Mutating a nanobody against a Spirochaetaceae arsenate reductase

A glycine in a helix, with no side chain to shield its backbone, lay at the heart of the site this nanobody covered. The target was a glutaredoxin-family arsenate reductase from Spirochaetaceae, possibly one domain of the full protein. All structures here were modeled, so every effect on binding should be read as a prediction and not a measurement.

Target sequence: MIPQIIGTKKSAAFRRCLRFCKERGITVQERDLYAQPLQPGELDTIAAGCGGMEALIDTDSKSYRQRGFAWMDYDPREELLEDPGLLRQPLVRCDRGVCLDPGEAELKKLLL

Starting nanobody sequence: EVQLVESGGGLVQAGGSLRLSCVASGIIPSSSTRAWYRQPPGNERDWVATINVGGTYYADSVKGRFTVSRDNAKNTLYLQMNSLEPEDTATYYCWDYARDIWGQGTLVTVSS

A model of the two together, with the target as the first chain:
Amino acid sequence: MIPQIIGTKKSAAFRRCLRFCKERGITVQERDLYAQPLQPGELDTIAAGCGGMEALIDTDSKSYRQRGFAWMDYDPREELLEDPGLLRQPLVRCDRGVCLDPGEAELKKLLL
Amino acid sequence: EVQLVESGGGLVQAGGSLRLSCVASGIIPSSSTRAWYRQPPGNERDWVATINVGGTYYADSVKGRFTVSRDNAKNTLYLQMNSLEPEDTATYYCWDYARDIWGQGTLVTVSS
């Protein structure tokens, strides 16, 4: 399958990943989470591939801080399905696997 | 067609160790995202550990006791299980993220 770069257009990390691919001539499918949110089964398999549901949460996000999640119990799966702004990004997946917020070394292993 | 075959399960006393193996019968990329799950008797299948290009990841219940690793030359994924507890009793399955394939499972029984 064509590699997918998943995130939001405002994310600097998402844009850096797209630039990495463009500079190397790697054809990718860009997926904007606000246009195409993750499906429940899709989220479950991504969580398993990336180290669990809690690892997917961006604790620096505005949504996380506004909801006060640092001070309360919450269901990461339920909250991620309701608000893609909670997801750490970019999420990169391809025929080799999946990686959350990859650096250049990880991108090379996945995409090259 | 790729098949996954687990081995190394058995009966062990609490506090003991086991090493599980999962051999792939076909080509799986060296950068593949792979995971271990377990299904305790009468319960659902639970995620245990993952290896991807970003590193290794563990469920809280096994963190510090279990280690996932791989030998790409042998097409083999490993799970080293130390300090085993009766609650670790389950059928252990290996999983390949991109191909969404599972092995047949290997039974681990931890006696008190």
């Amino acid at each position: 399958m064509i590699p997918q770069i998943i995130g939001t257009k405002k994310s600097a990390a998402f844009r850096r990943c797209l630039r990495f691919c463009k500079e190397r001539g790697i054809t990718v499918q860009e997926r904007d989470l606000y246009a195409q949110p993750l499906q429940p089964g899709e989220l479950d398999t991504i969580a398993a591939g990336c180290g669990g549901m809690e690892a997917l949460i961006d604790t620096d996000s505005k949504s996380y801080r506004q909801r006060g999640f640092a001070w309360m119990d919450y269901d990461p799966r339920e909250e991620l399905l309701e608000d893609p702004g909670l997801l750490r990004q970019p999420l990169v997946r391809c025929d080799r696997g999946v990686c959350l917020d990859p650096g250049e070394a990880e991108l090379k292993k996945l995409l090259l | 067609e790729v098949q996954l075959v687990e081995s190394g399960g058995g009966l062990v006393q609490a506090g003991g160790s086991l090493r599980l193996s999962c051999v792939a019968s076909g080509i799986i990329p060296s950068s593949s995202t792979r995971a271990w799950y377990r299904q305790p008797p009468g319960n659902e299948r639970d995620w245990v550990a993952t290896i991807n290009v970003g590193g290794t990841y563990y469920a809280d219940s096994v963190k510090g006791r279990f280690t996932v690793s791989r030998d790409n030359a042998k097409n083999t994924l490993y799970l080293q299980m130390n300090s085993l507890e009766p609650e670790d009793t389950a059928t252990y399955y290996c999983w390949d993220y991109a191909r969404d394939i599972w092995g047949q499972g290997t039974l681990v029984t931890v006696s008190s």

Residues are numbered sequentially along each chain, without an antibody numbering scheme. The glycine was target G49, in a helix that also supplied T45, A48 and C50 and led into a loop at G51 and G52. The site continued across a strand-loop-strand segment from R93 to C99 and onto a helix bearing E106, K109 and L110. The nanobody reached it with all three binding loops (CDR1, CDR2 and CDR3) and with framework residues Y37 and W47. In each round, a script made one mutation in the incumbent, the best design up to that point, and the two were compared.

Round 1 changed Y to W at position 97, in CDR3, and predicted binding was far weaker. The tyrosine had rested against target T45, G97 and V98, between the helix and the strand segment. With tryptophan, the nanobody could not be placed reliably on the target. The larger double ring may have been hard to accommodate there.

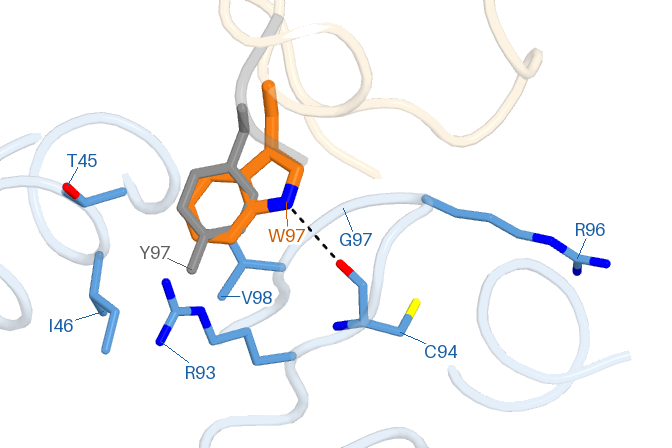
Y to W at position 97 near target T45, G97 and V98, with the old side chain in gray, the new one in orange and target residues in blue. These views use one predicted model apiece and draw its polar contacts as dashes; only those that persist from model to model count as bonds in the text.

In round 2, Y to F at position 97 was predicted to be beneficial. Phenylalanine kept the contacts with target T45, G97 and V98 and also reached G49 and R93. The mutation removed only a hydroxyl, which is costly to bury without a hydrogen-bond partner, so the plain ring probably settled more comfortably. This design became the incumbent.

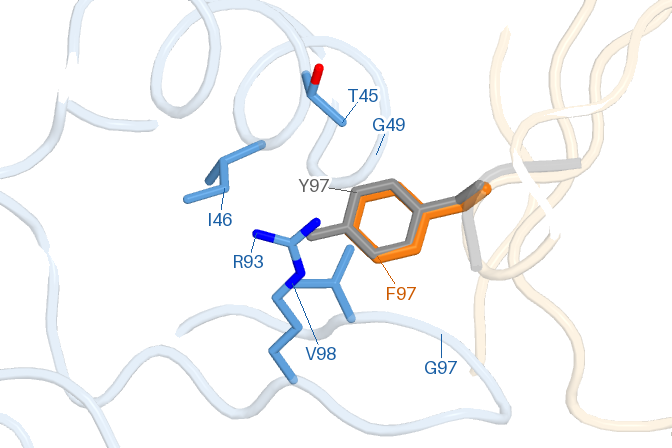
Y to F at position 97, with target T45, G49, R93, G97 and V98.

Round 3 introduced Y to R at position 57, in CDR2, and gave a much poorer predicted binder. The tyrosine had lain over target C50 and G51, whereas the arginine variant had no dependable modeled complex. A flat ring can cover the exposed backbone of a glycine, and a flexible, charged chain was plausibly a poor substitute.

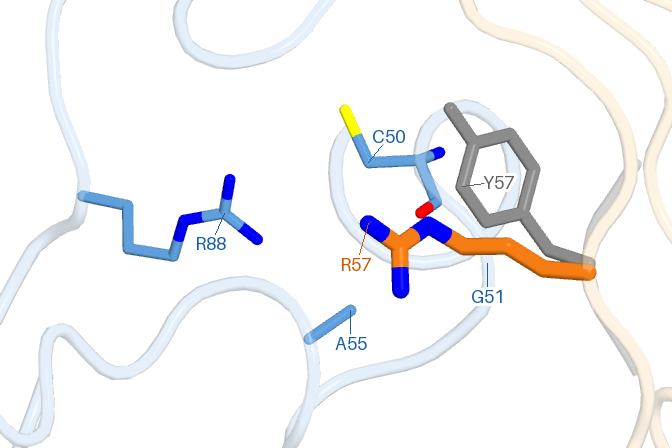
Y to R at position 57, with target C50, G51, A55 and R88.

The mutation in round 4, G to T at position 54, was predicted to be strongly deleterious. This CDR2 glycine had only grazed target C99 and E106, yet the binding mode became uncertain without it. Such light contact did not explain the loss. Glycine can adopt backbone angles that a branched threonine resists, and the loop may have depended on them.

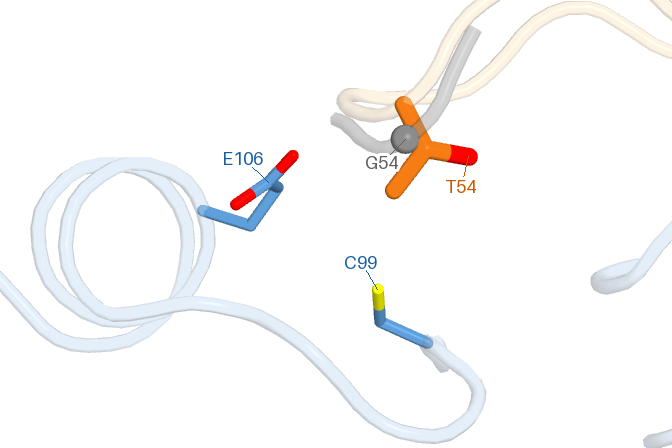
G to T at position 54, with target C99 and E106.

With V to S at position 53, round 5 scored far below the incumbent. The CDR2 valine had nestled among target C99, E106, K109 and L110, and no convincing placement emerged for the serine variant. Even charged residues such as glutamate and lysine have hydrocarbon stems, so this patch probably suited a compact nonpolar group better than a small hydroxyl.

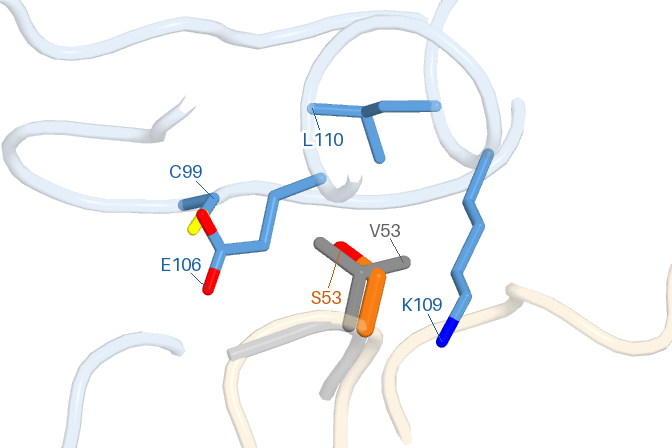
V to S at position 53, laid onto the earlier design's pose, with target C99, E106, K109 and L110.

Round 6 tried F to M at position 97, and the variant was predicted to bind much more weakly. Phenylalanine had touched target T45, G49, R93, G97 and V98, while methionine left the complex poorly defined. Both side chains are hydrophobic, which suggested that the flat, rigid shape of the ring mattered as well.

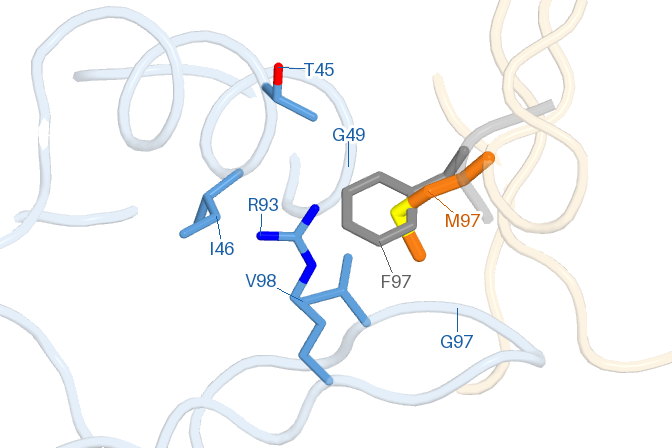
F to M at position 97, laid onto the earlier design's pose, with target T45, G49, R93, G97 and V98.

Round 7 changed S to Q at position 31, in CDR1, and predicted binding was stronger. The serine had leaned against target K109 and hydrogen-bonded to its backbone. Glutamine gave up those interactions and merely brushed target R96, so the contacts did not account for the gain. A hydrogen bond is not always a net benefit, since its partners could otherwise bond to water. The design carrying Q31 and F97 became the incumbent.

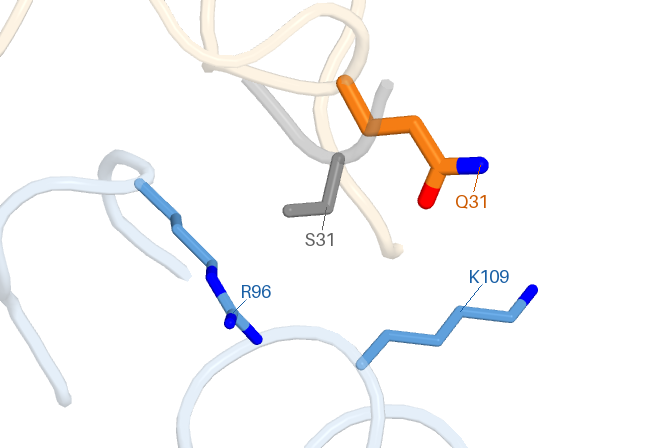
S to Q at position 31, with target R96 and K109.

In round 8, F to W at position 97 scored below the incumbent. This time tryptophan yielded a modeled complex, in which it kept the phenylalanine's contacts and added a hydrogen bond to the backbone of target T45. Elsewhere, however, nanobody T33 lost touch with target G97, and nanobody Y37 and W47 both came away from target A48. The bulkier ring appeared to fit at its neighbors' expense, in keeping with round 1.

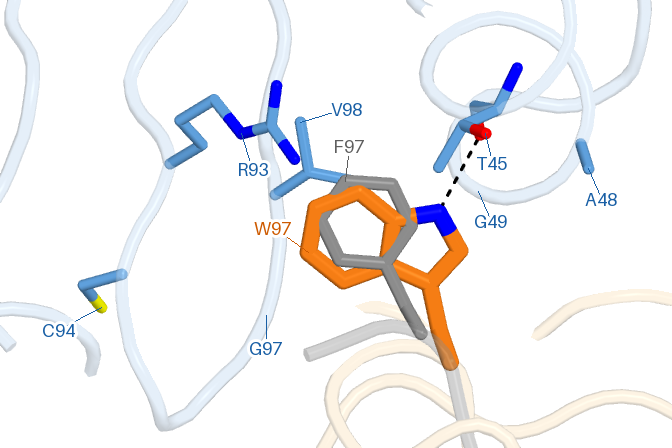
F to W at position 97, with target T45, A48, G49, R93, G97 and V98.

Round 9 repeated Y to R at position 57, now alongside Q31, and it was predicted to be deleterious. In this incumbent the tyrosine touched only target G51. Arginine kept that contact, reached target A55 and hydrogen-bonded to the backbone of target C50, but it also brought its positive charge close to target R88. Meanwhile nanobody Y37 lost target A48, and nanobody W47 lost target A48 and G52. Repulsion and the disturbed framework contacts may have outweighed the new bond.

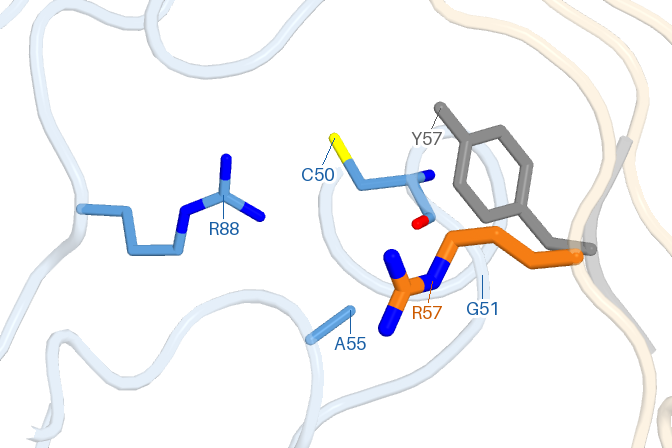
Y to R at position 57, with target C50, G51, A55 and R88.

Predicted binding was far weaker in round 10, after A to H at position 98. The CDR3 alanine had sat against target D95, in the loop between the strands, and the histidine variant could not be docked with any certainty. A spot that suited a methyl group may have had no room for an imidazole ring.

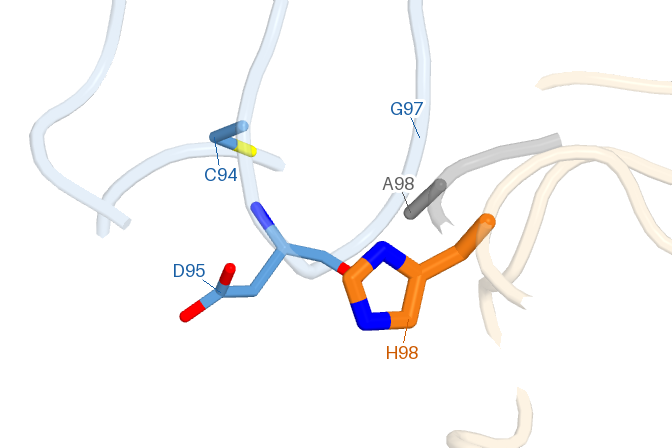
A to H at position 98, with target C94, D95 and G97.

Round 11 made V to K at position 53, producing a far poorer predicted binder. The valine's fit among target C99, E106, K109 and L110 gave way to an unresolved binding mode. Lysine might in principle have paired with E106, but it would also have been near K109. Together with the serine result, this pointed to a preference for a short hydrophobic side chain.

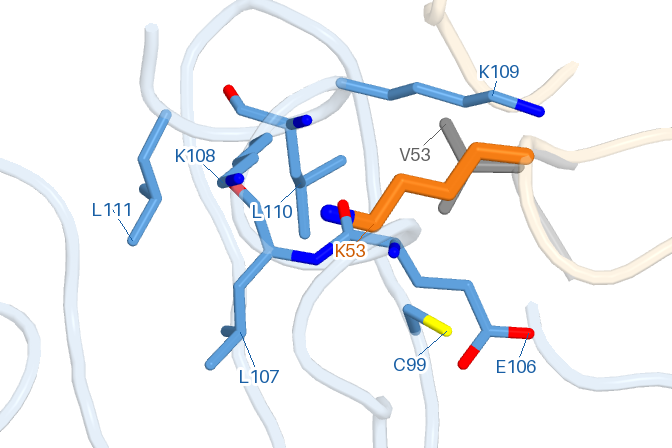
V to K at position 53, laid onto the earlier design's pose, with target C99, E106, K109 and L110.

The round 12 variant, Y to S at position 57, was predicted to bind more weakly. Serine still touched target G51, as the tyrosine had, so the contacting partner was unchanged. The likely difference was area, because a serine covers much less surface than an aromatic ring.

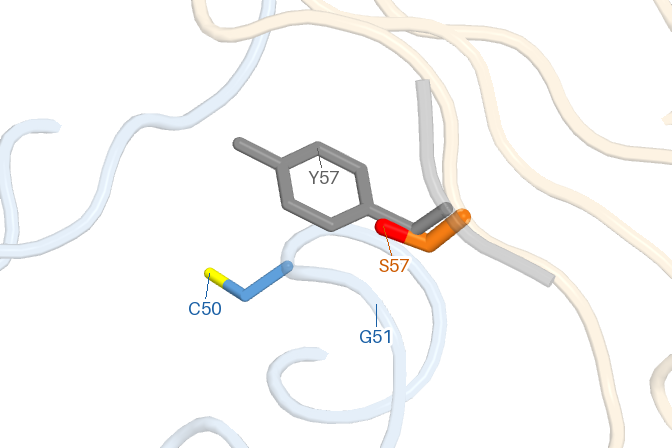
Y to S at position 57, with target C50 and G51.

Round 13 tested Y to L at position 57 and scored far below the incumbent. Where tyrosine had covered target G51, leucine gave no trustworthy complex. Hydrophobic bulk was apparently not enough. Arginine, serine and leucine all lack an aromatic face to lay over a glycine, although that did not explain why leucine cost more than serine.

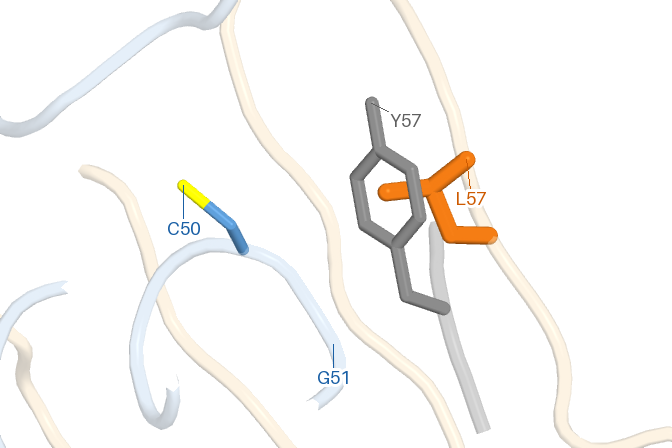
Y to L at position 57, with target C50 and G51.

In round 14, P to S at position 29 was predicted to be strongly deleterious. Both residues at this CDR1 position contacted target R96, but in the variant, nanobody R99 lost its hydrogen bond to the backbone of target D95. Proline restricts its own backbone, so replacing it may have loosened CDR1 and, indirectly, the neighboring CDR3.

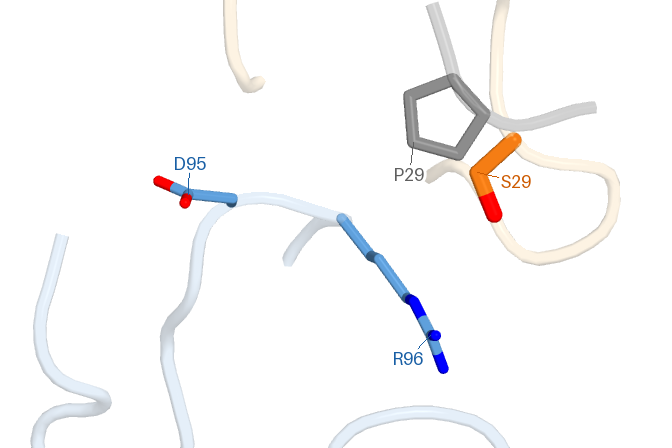
P to S at position 29, with target D95 and R96.

Round 15 changed T to K at position 33, and predicted binding was much weaker. This CDR1 threonine had been central, touching target G49 and G97 and hydrogen-bonding to the backbone of target V98, while its own backbone paired with that of target R96. The lysine variant had no reliable placement. A long, charged side chain probably could not fit where the chains approached so closely.

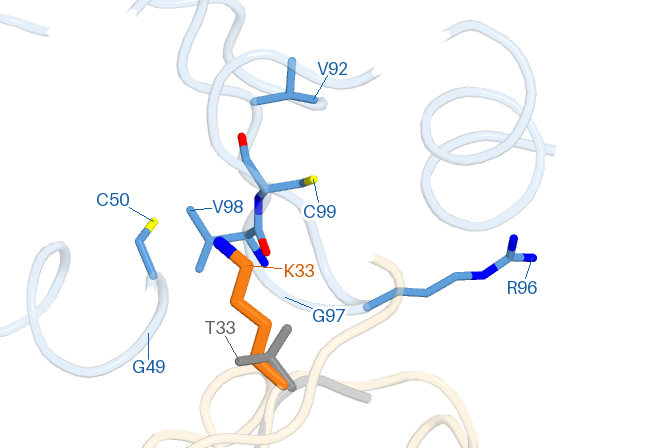
T to K at position 33, laid onto the earlier design's pose, with target G49, R96, G97 and V98.

A much poorer predicted binder came from N to S at position 52 in round 16. The CDR2 asparagine had hydrogen-bonded to the backbone of target G49, and with serine the arrangement of the chains was uncertain. Serine can also donate a hydrogen bond, but it is shorter and may not have spanned the gap.

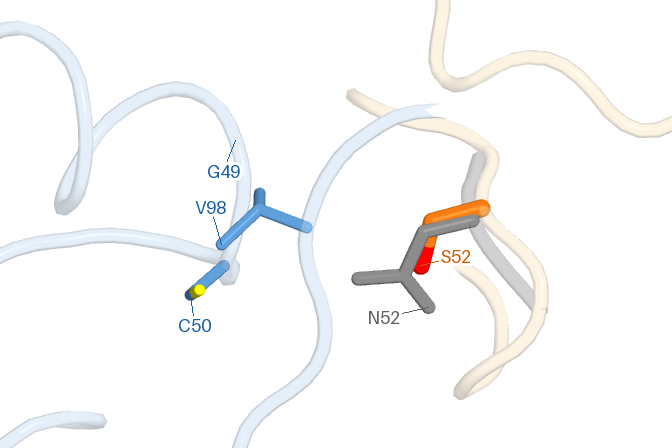
N to S at position 52, with target G49, C50 and V98.

Round 17 introduced R to Y at position 99, which scored far below the incumbent. The CDR3 arginine had formed a hydrogen bond to the backbone of target D95, and the tyrosine variant yielded no credible complex. A stiff ring probably could not reproduce the reach of arginine, whose positive charge may also have suited the vicinity of an aspartate.

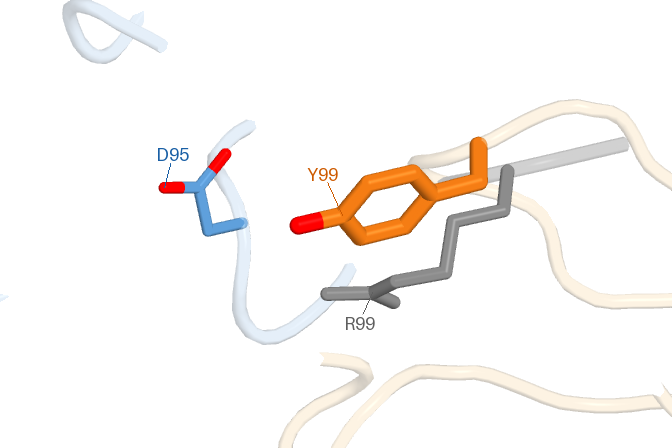
R to Y at position 99, with target D95.

In round 18, T to I at position 33 was predicted to bind far more weakly. The threonine's contacts with target G49, R96, G97 and V98 again gave way to an ill-defined complex. Isoleucine is branched like threonine but is larger and has no hydroxyl to offer the backbone of V98. With the lysine result, this suggested a need for both small size and hydrogen bonding.

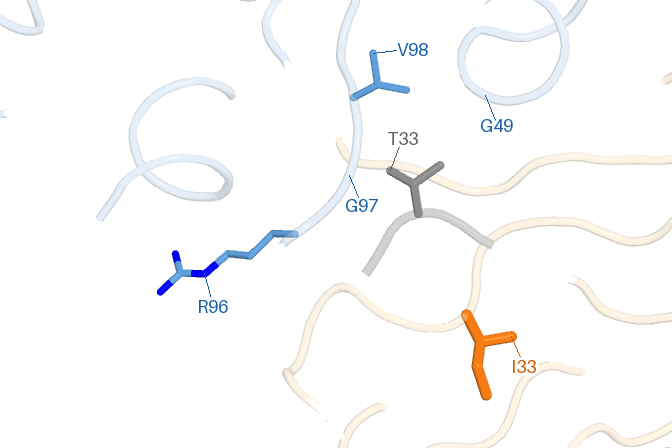
T to I at position 33, laid onto the earlier design's pose, with target G49, R96, G97 and V98.

The best design overall was the one from round 7, carrying Y to F at position 97 and S to Q at position 31. It was a far better predicted binder than the starting nanobody, and its interface was modeled with confidence.

Final nanobody sequence: EVQLVESGGGLVQAGGSLRLSCVASGIIPSQSTRAWYRQPPGNERDWVATINVGGTYYADSVKGRFTVSRDNAKNTLYLQMNSLEPEDTATYYCWDFARDIWGQGTLVTVSS

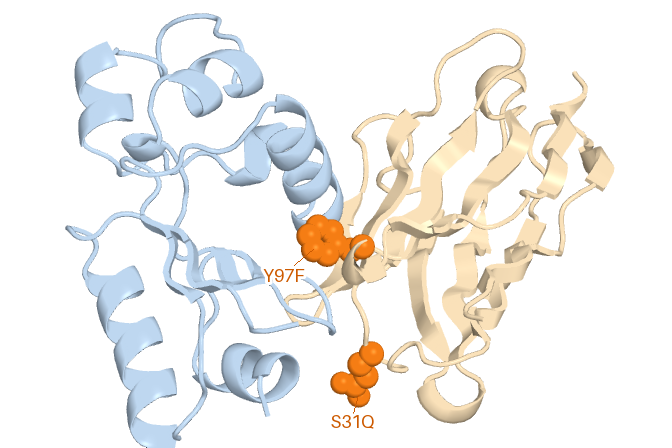
The whole final complex, with the target in pale blue, the nanobody in pale orange and the side chains that differ from the start, Q31 and F97, as orange spheres.

For this target, the predictions favored a close fit to a glycine-rich surface, with hydrogen bonds directed at its exposed backbone. Nanobody position 97 did best with phenylalanine between the target's G49 helix and strand segment, and position 57 with tyrosine over target G51. Nanobody V53 supplied a compact hydrophobic group near target C99 and L110. The favored polar residues in the nanobody were T33, bonding to target R96 and V98, N52, bonding to target G49, and R99, bonding to target D95. Nanobody Y37, W47, T50 and W95 gathered around target A48, though they were never mutated.

The predictions also favored keeping nanobody G54 and A98 small, retaining P29, and using glutamine over serine at position 31, for reasons the contacts left unclear. They argued against extra bulk at nanobody positions 33, 54, 97 and 98, polar replacements at 53, loss of the rings at 57 and 97, and positive charge beside target R88. They gave no reward for a new hydrogen bond when it came with the loss of the framework contacts around target A48.